Scientist: The target is a phosphoesterase from Planctomycetaceae, possibly a single domain of it: MARQPEFAPKEQMKIAVFADTHDHVSMTQRAINFFNAAEVDLTIFAGDLVSPILTPTLRRLSSPLVACFGDNEGNRIGITGGLRTVGTIAQGPIGVRTEGDLRILITHQLELCRGFLDDARIVIWAHTHRPGISRDSSGRLFVNPGETCGWVFGRPTVALIETNPNDPSATVARIIDLEPEPSL

The starting minibinder is: MVKFTPEEIQKLKEFFLATFRWIDPRLLRFAQLKNPSDEDYEAFRKWMKERYGIDYRELKKEIER

Colleague: Every structure and outcome here is computed, so the rankings reflect predicted interfaces and not measured affinities.

Scientist: The first design changes binder Ile23 to Glu and Trp47 to Arg. What happens?

Colleague: Ile23 rests on target Val66 and pairs its backbone with Gly95 and Arg97, while Trp47 lies against target Phe7. The design scores far below the start, which remains the reference. No reliable pose emerges, plausibly because two hydrophobic contact residues become charged.

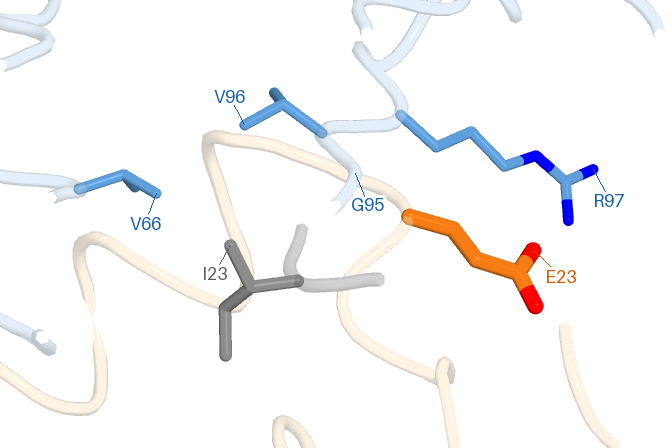
Ile23 to Glu is overlaid on the earlier pose near target Val66, Gly95 and Arg97, with the old side chain gray, the new orange and target residues blue. These views use one predicted model apiece and draw its polar contacts as dashes; only those that persist from model to model count as bonds in the text.

Scientist: What about Lys13 to His with Arg51 to Asn?

Colleague: Lys13 hydrogen-bonds to the target backbone at Arg84 and Gly87. Arg51 does so at Thr98 and touches the target's like-charged Arg97. This pair ranks worse and cannot be placed confidently, so contacts don't reveal which mutation is responsible.

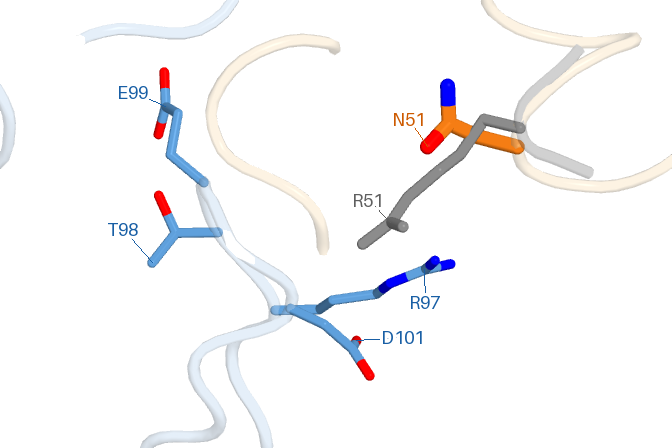
Arg51 to Asn is shown with target Arg97, Thr98, Glu99 and Asp101.

Scientist: And Lys13 to Tyr with Phe44 to Leu?

Colleague: Lys13 makes those same hydrogen bonds, and Phe44 contacts target Phe7. The design scores below the reference. Its pose is uncertain, though losing an aromatic partner for Phe7 may contribute.

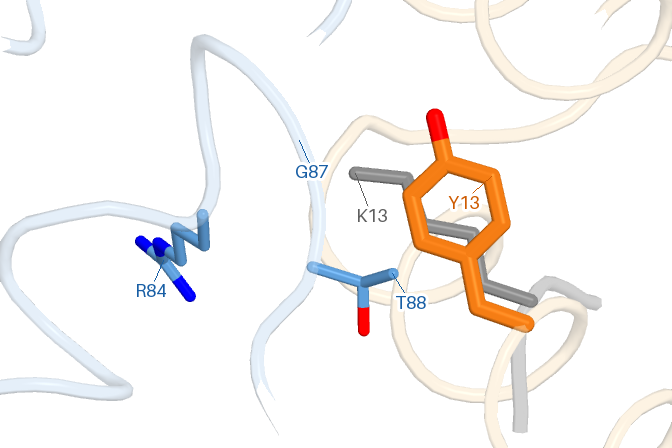
Lys13 to Tyr is shown with target Arg84, Gly87 and Thr88.

Scientist: How do Trp22 to Glu and Pro25 to Val fare?

Colleague: Trp22 lies over target Gly95 and Arg97, and Pro25, in the second helix, meets target Met13, Leu42 and Val96. The design ranks better and becomes the reference. Glu22 keeps the packing and adds salt bridges to target Arg97 and Arg103. Val25 contacts target Met13, Leu42 and Thr98 and gains a backbone hydrogen bond with Arg97, probably using the amide hydrogen that proline lacks. Either mutation could explain the gain, which comes despite binder Lys13 losing its hydrogen bonds.

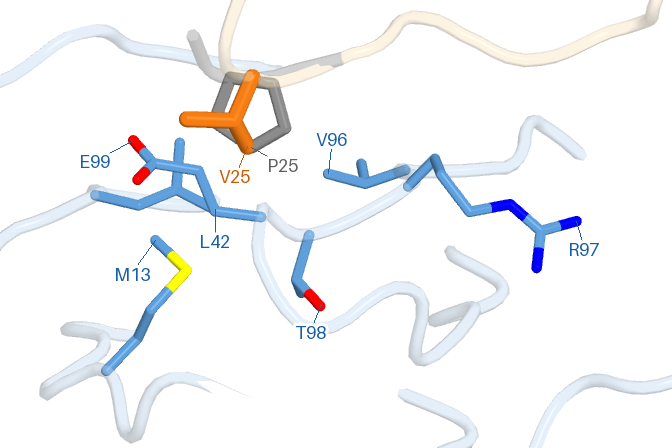
Pro25 to Val is shown with target Met13, Leu42 and Val96 through Glu99.

Scientist: From there, what about Val25 to Phe and Leu28 to Ile?

Colleague: Val25 sits as just described, and Leu28 touches target Pro64. The ranking is essentially unchanged, so neither is kept. Phe25 retains the backbone bond and reaches target Asp41 and Glu99, while Ile28 still meets Pro64. There seems to be room for a larger residue at 25, without evident benefit.

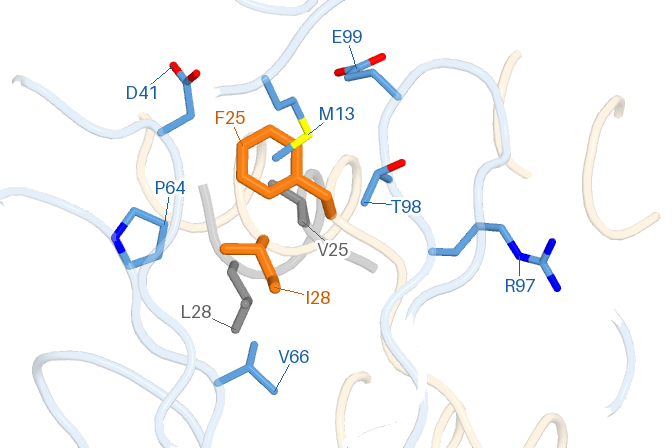
Val25 to Phe and Leu28 to Ile are shown with target Met13, Asp41, Pro64 and Glu99.

Scientist: And Arg29 to Met with Tyr52 to Lys?

Colleague: Arg29 forms a salt bridge with target Glu99, and Tyr52 grazes target Arg97. This scores about level with the reference, which stays. Met29 lies against target Phe7 and Pro9, perhaps offsetting the lost bridge, and Lys52 finds no lasting partner.

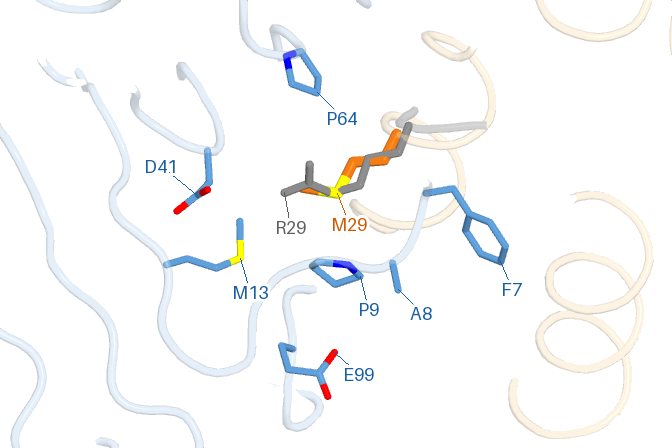
Arg29 to Met is shown with target Phe7, Pro9 and Glu99.

Scientist: What do Lys13 to Ile and Asp24 to Pro do?

Colleague: Lys13 now only brushes target Arg84, Gly87 and Thr88, while Asp24, in the binder's strand, rests on target Arg97. The design scores above the reference and replaces it. Ile13 settles against target Thr88, Pro24 hardly touches Arg97, and binder Arg26 regains bonds to target Glu99 and the Phe7 backbone. Better packing or a stiffer strand could be responsible.

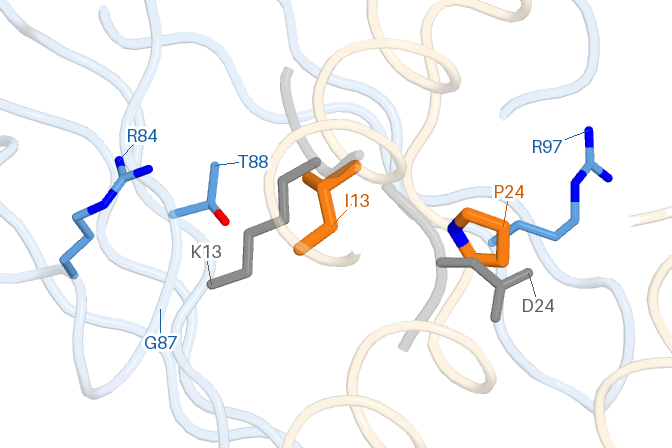
Lys13 to Ile and Asp24 to Pro are shown with target Arg84, Gly87, Thr88 and Arg97.

Scientist: How about Glu7 to Ile and Glu22 to Met?

Colleague: Both glutamates form salt bridges, Glu7 with target Arg84 and Glu22 with target Arg97 and Arg103. The result ranks worse. Ile7 has no stable contact, and Met22 lies along target Gly95 to Arg97 without pairing charges. This suggests that acidic partners suit these arginines, though the two losses aren't separated.

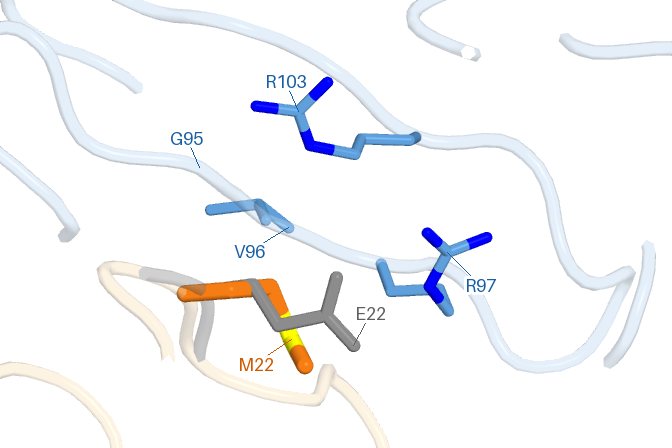
Glu22 to Met is shown with target Gly95, Val96, Arg97 and Arg103.

Scientist: What comes of Gln32 to Arg, Ala43 to Glu and Leu59 to Ile?

Colleague: Gln32 touches target Pro64, Ala43 touches target Phe7, and Leu59 has no steady partner. Together the mutations rank better, giving a new reference. Arg32 hydrogen-bonds to the backbone of target Ser62 and lies along Ser63 and Pro64. Glu43 adds a salt bridge to target Arg3, while Ile59 remains unengaged. Binder Lys34 and Ser37 also gain hydrogen bonds to target Gln4 and Ala2, so a better hold on the target's N-terminal segment may contribute.

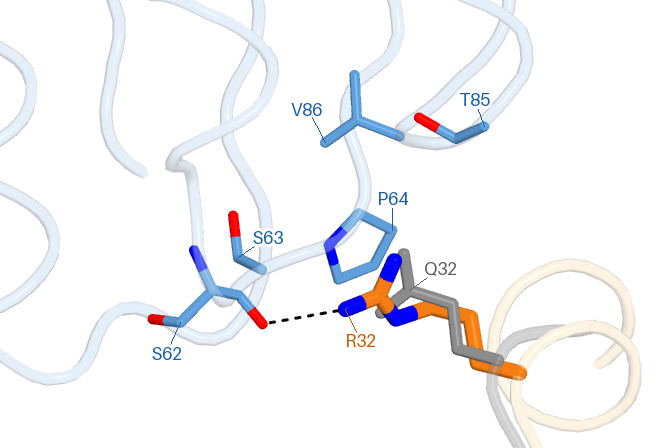
Gln32 to Arg is shown with target Ser62, Ser63 and Pro64.

Scientist: And Leu28 to Arg, Leu33 to Phe and Glu39 to Gln?

Colleague: Leu28 meets target Pro64, Leu33 meets target Glu6 and Phe7, and Glu39 lies against the target's first three residues. This design scores below the reference. Arg28 reaches further, hydrogen-bonding to target Thr88, and Phe33 keeps the same partners, but Gln39 disengages. That loss, or placing a charge beside target Val66, may outweigh the added contacts.

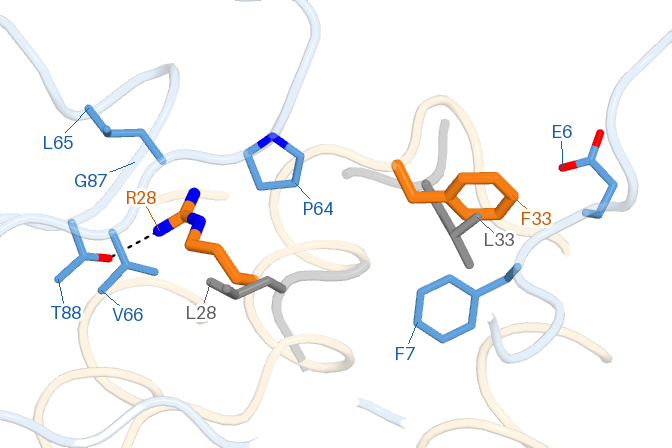
Leu28 to Arg and Leu33 to Phe are shown with target Glu6, Phe7, Pro64, Val66 and Thr88.

Scientist: What about Gln10 to Asn and Ala18 to Glu, in the first helix?

Colleague: Gln10 skims target Thr88, and Ala18 has no regular contact. The ranking hardly moves, and the reference stands. Asn10 brushes target Arg84 and Glu18 stays free, so both positions appear peripheral.

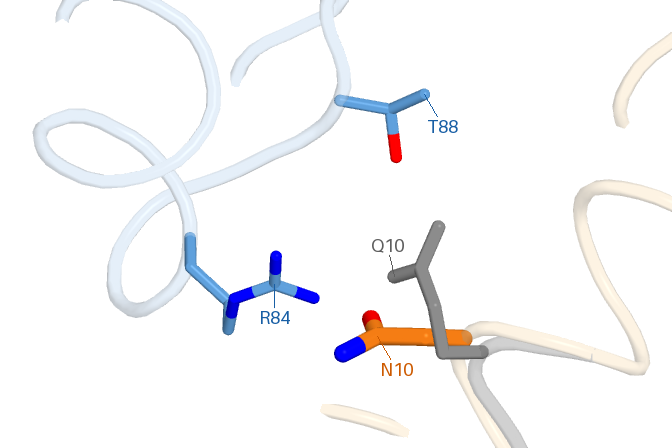
Gln10 to Asn is shown with target Arg84 and Thr88.

Scientist: Suppose Gln10 to Asn comes with Leu28 to Ala instead?

Colleague: Gln10 again starts near target Thr88, with Leu28 on target Pro64. This also scores about level and isn't kept. Asn10 and Ala28 make only glancing contacts, while binder Arg32 shifts its hydrogen bonding to target Leu61 and Ser63. Leucine's bulk at 28 seems dispensable.

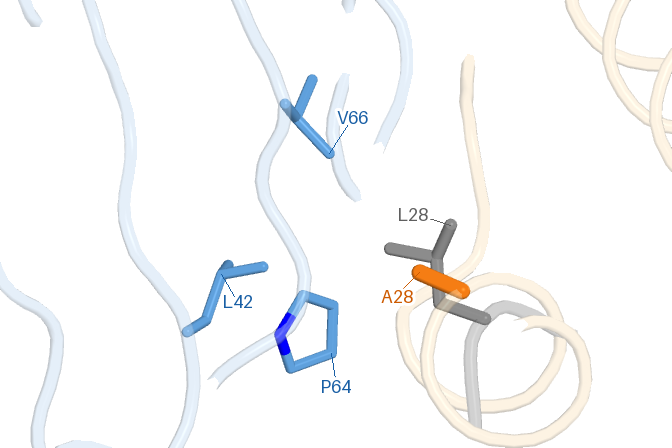
Leu28 to Ala is shown with target Leu42, Pro64 and Val66.

Scientist: And Arg21 to Asp with Asp40 to Val?

Colleague: Arg21 bonds through its backbone to target Gly95 and Arg103 and touches Phe116. Asp40 contacts target Arg3 and hydrogen-bonds to Gln4. The design roughly ties with the reference, which is retained. Asp21 keeps only the Arg103 bond, and Val40 rests on target Gln4 and Phe7. Several hydrogen bonds disappear, so the contacts don't readily explain the tie.

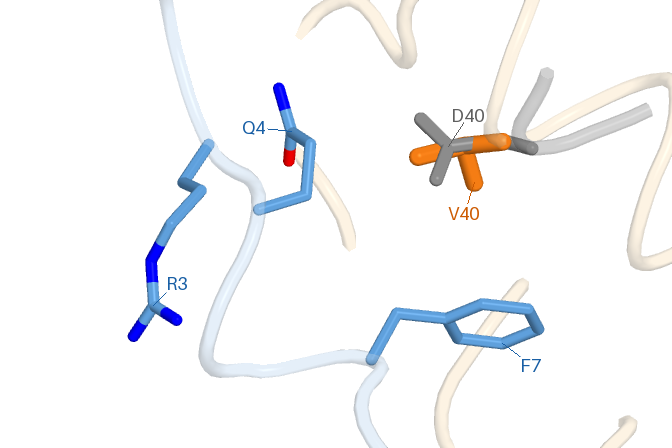
Asp40 to Val is shown with target Arg3, Gln4 and Phe7.

Scientist: How do Val25 to Leu, Arg29 to Ala and Leu33 to Gln compare?

Colleague: Val25 touches target Met13, Arg97 and Thr98. Arg29 pairs with target Glu99 and bonds to the backbone of Glu6 and Ala8, and Leu33 covers target Glu6 and Phe7. The combination ranks worse. Leu25 gains hydrophobic neighbors, but Ala29 loses the polar bonds, Gln33 scarcely engages, and binder Arg26 lets go of Phe7. A looser hold around that ring is a plausible cause.

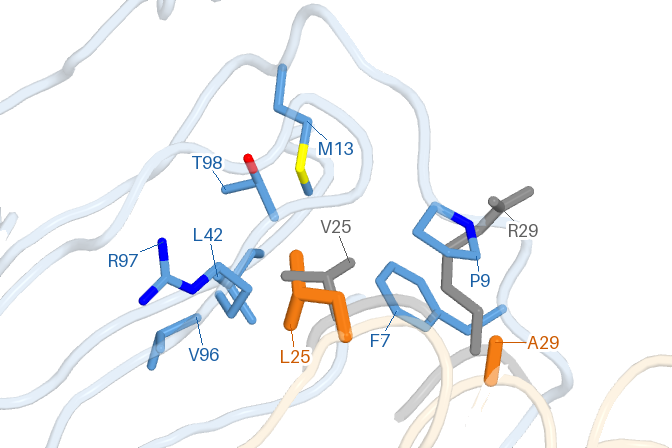
Val25 to Leu and Arg29 to Ala are shown with target Phe7, Pro9, Met13 and Leu42.

Scientist: What happens with Arg26 to Gly and Arg32 to Gln?

Colleague: Arg26 lies against target Phe7 and Pro9, bonds to the Phe7 backbone and forms a salt bridge with Glu99. Arg32 bonds to target Ser62. The design scores far below the reference. Gly26 makes only a backbone bond to Glu99, Gln32 just contacts target Pro64, and the following binder loop loses its bonds to target Gln4. Removing both arginines probably costs anchoring, and glycine may also destabilize the helix.

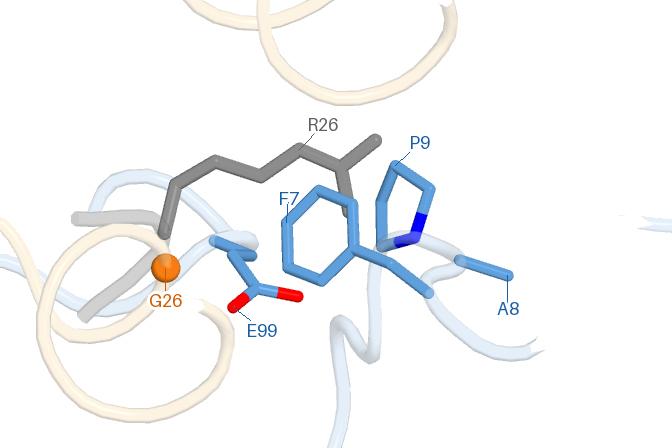
Arg26 to Gly is shown with target Phe7, Ala8, Pro9 and Glu99.

Scientist: And Arg26 to Ala with Glu43 to Ala?

Colleague: Arg26 has those same contacts, and Glu43 pairs with target Arg3 while touching Phe7. This one ranks worse. Ala26 still meets target Phe7 and Glu99, and Ala43 meets target Pro5, but both salt bridges vanish. Since alanine suits helices, the lost side-chain interactions are the likelier cause.

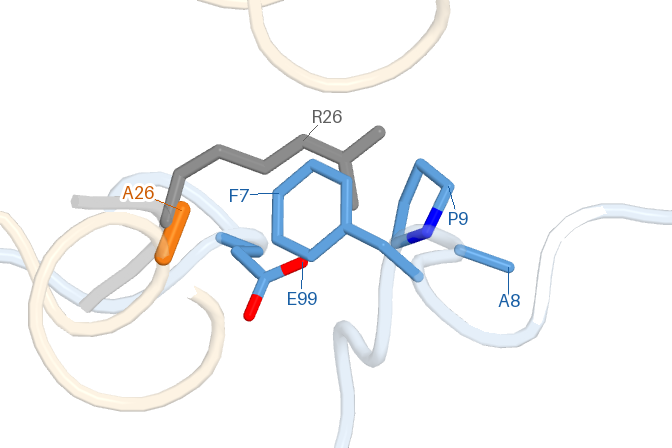
Arg26 to Ala is shown with target Phe7, Ala8, Pro9 and Glu99.

Scientist: Which design is best overall?

Colleague: The one carrying Lys13 to Ile, Trp22 to Glu, Asp24 to Pro, Pro25 to Val, Gln32 to Arg, Ala43 to Glu and Leu59 to Ile. It ranks far better than the start, with a confidently predicted interface.

Its sequence is: MVKFTPEEIQKLIEFFLATFREIPVRLLRFARLKNPSDEDYEEFRKWMKERYGIDYREIKKEIER

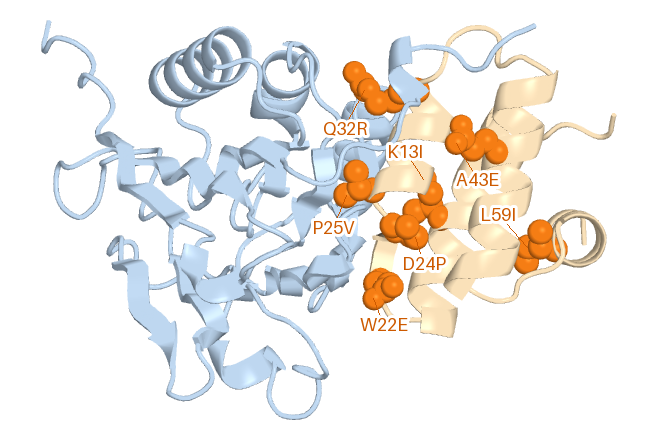
The final complex shows the target in pale blue and the binder in pale orange, with side chains that differ from the start as orange spheres.

Scientist: So what does this target want from a binder?

Colleague: The predictions favor backbone pairing from binder positions 21, 23 and 25 to target Gly95 and Arg97, with hydrophobic side chains at 23 and 25, accompanied by Ile13 and Pro24. They also favor complementary charges: binder Glu22 facing target Arg97 and Arg103, binder Glu43 facing target Arg3, and binder Arg26 facing target Glu99. Binder Arg32 reaches the target backbone at Ser62, while binder Arg26, Arg29, Phe30, Leu33 and Phe44 surround target Phe7.

Binder positions 10 and 18 appear tolerant, as does 28 toward smaller or similar nonpolar residues, and 29 toward methionine. The predictions disfavor putting charges at 23 and 47, removing the acids at 7 and 22, or shortening Arg26. Because every design combines mutations, these preferences for individual positions remain inferences.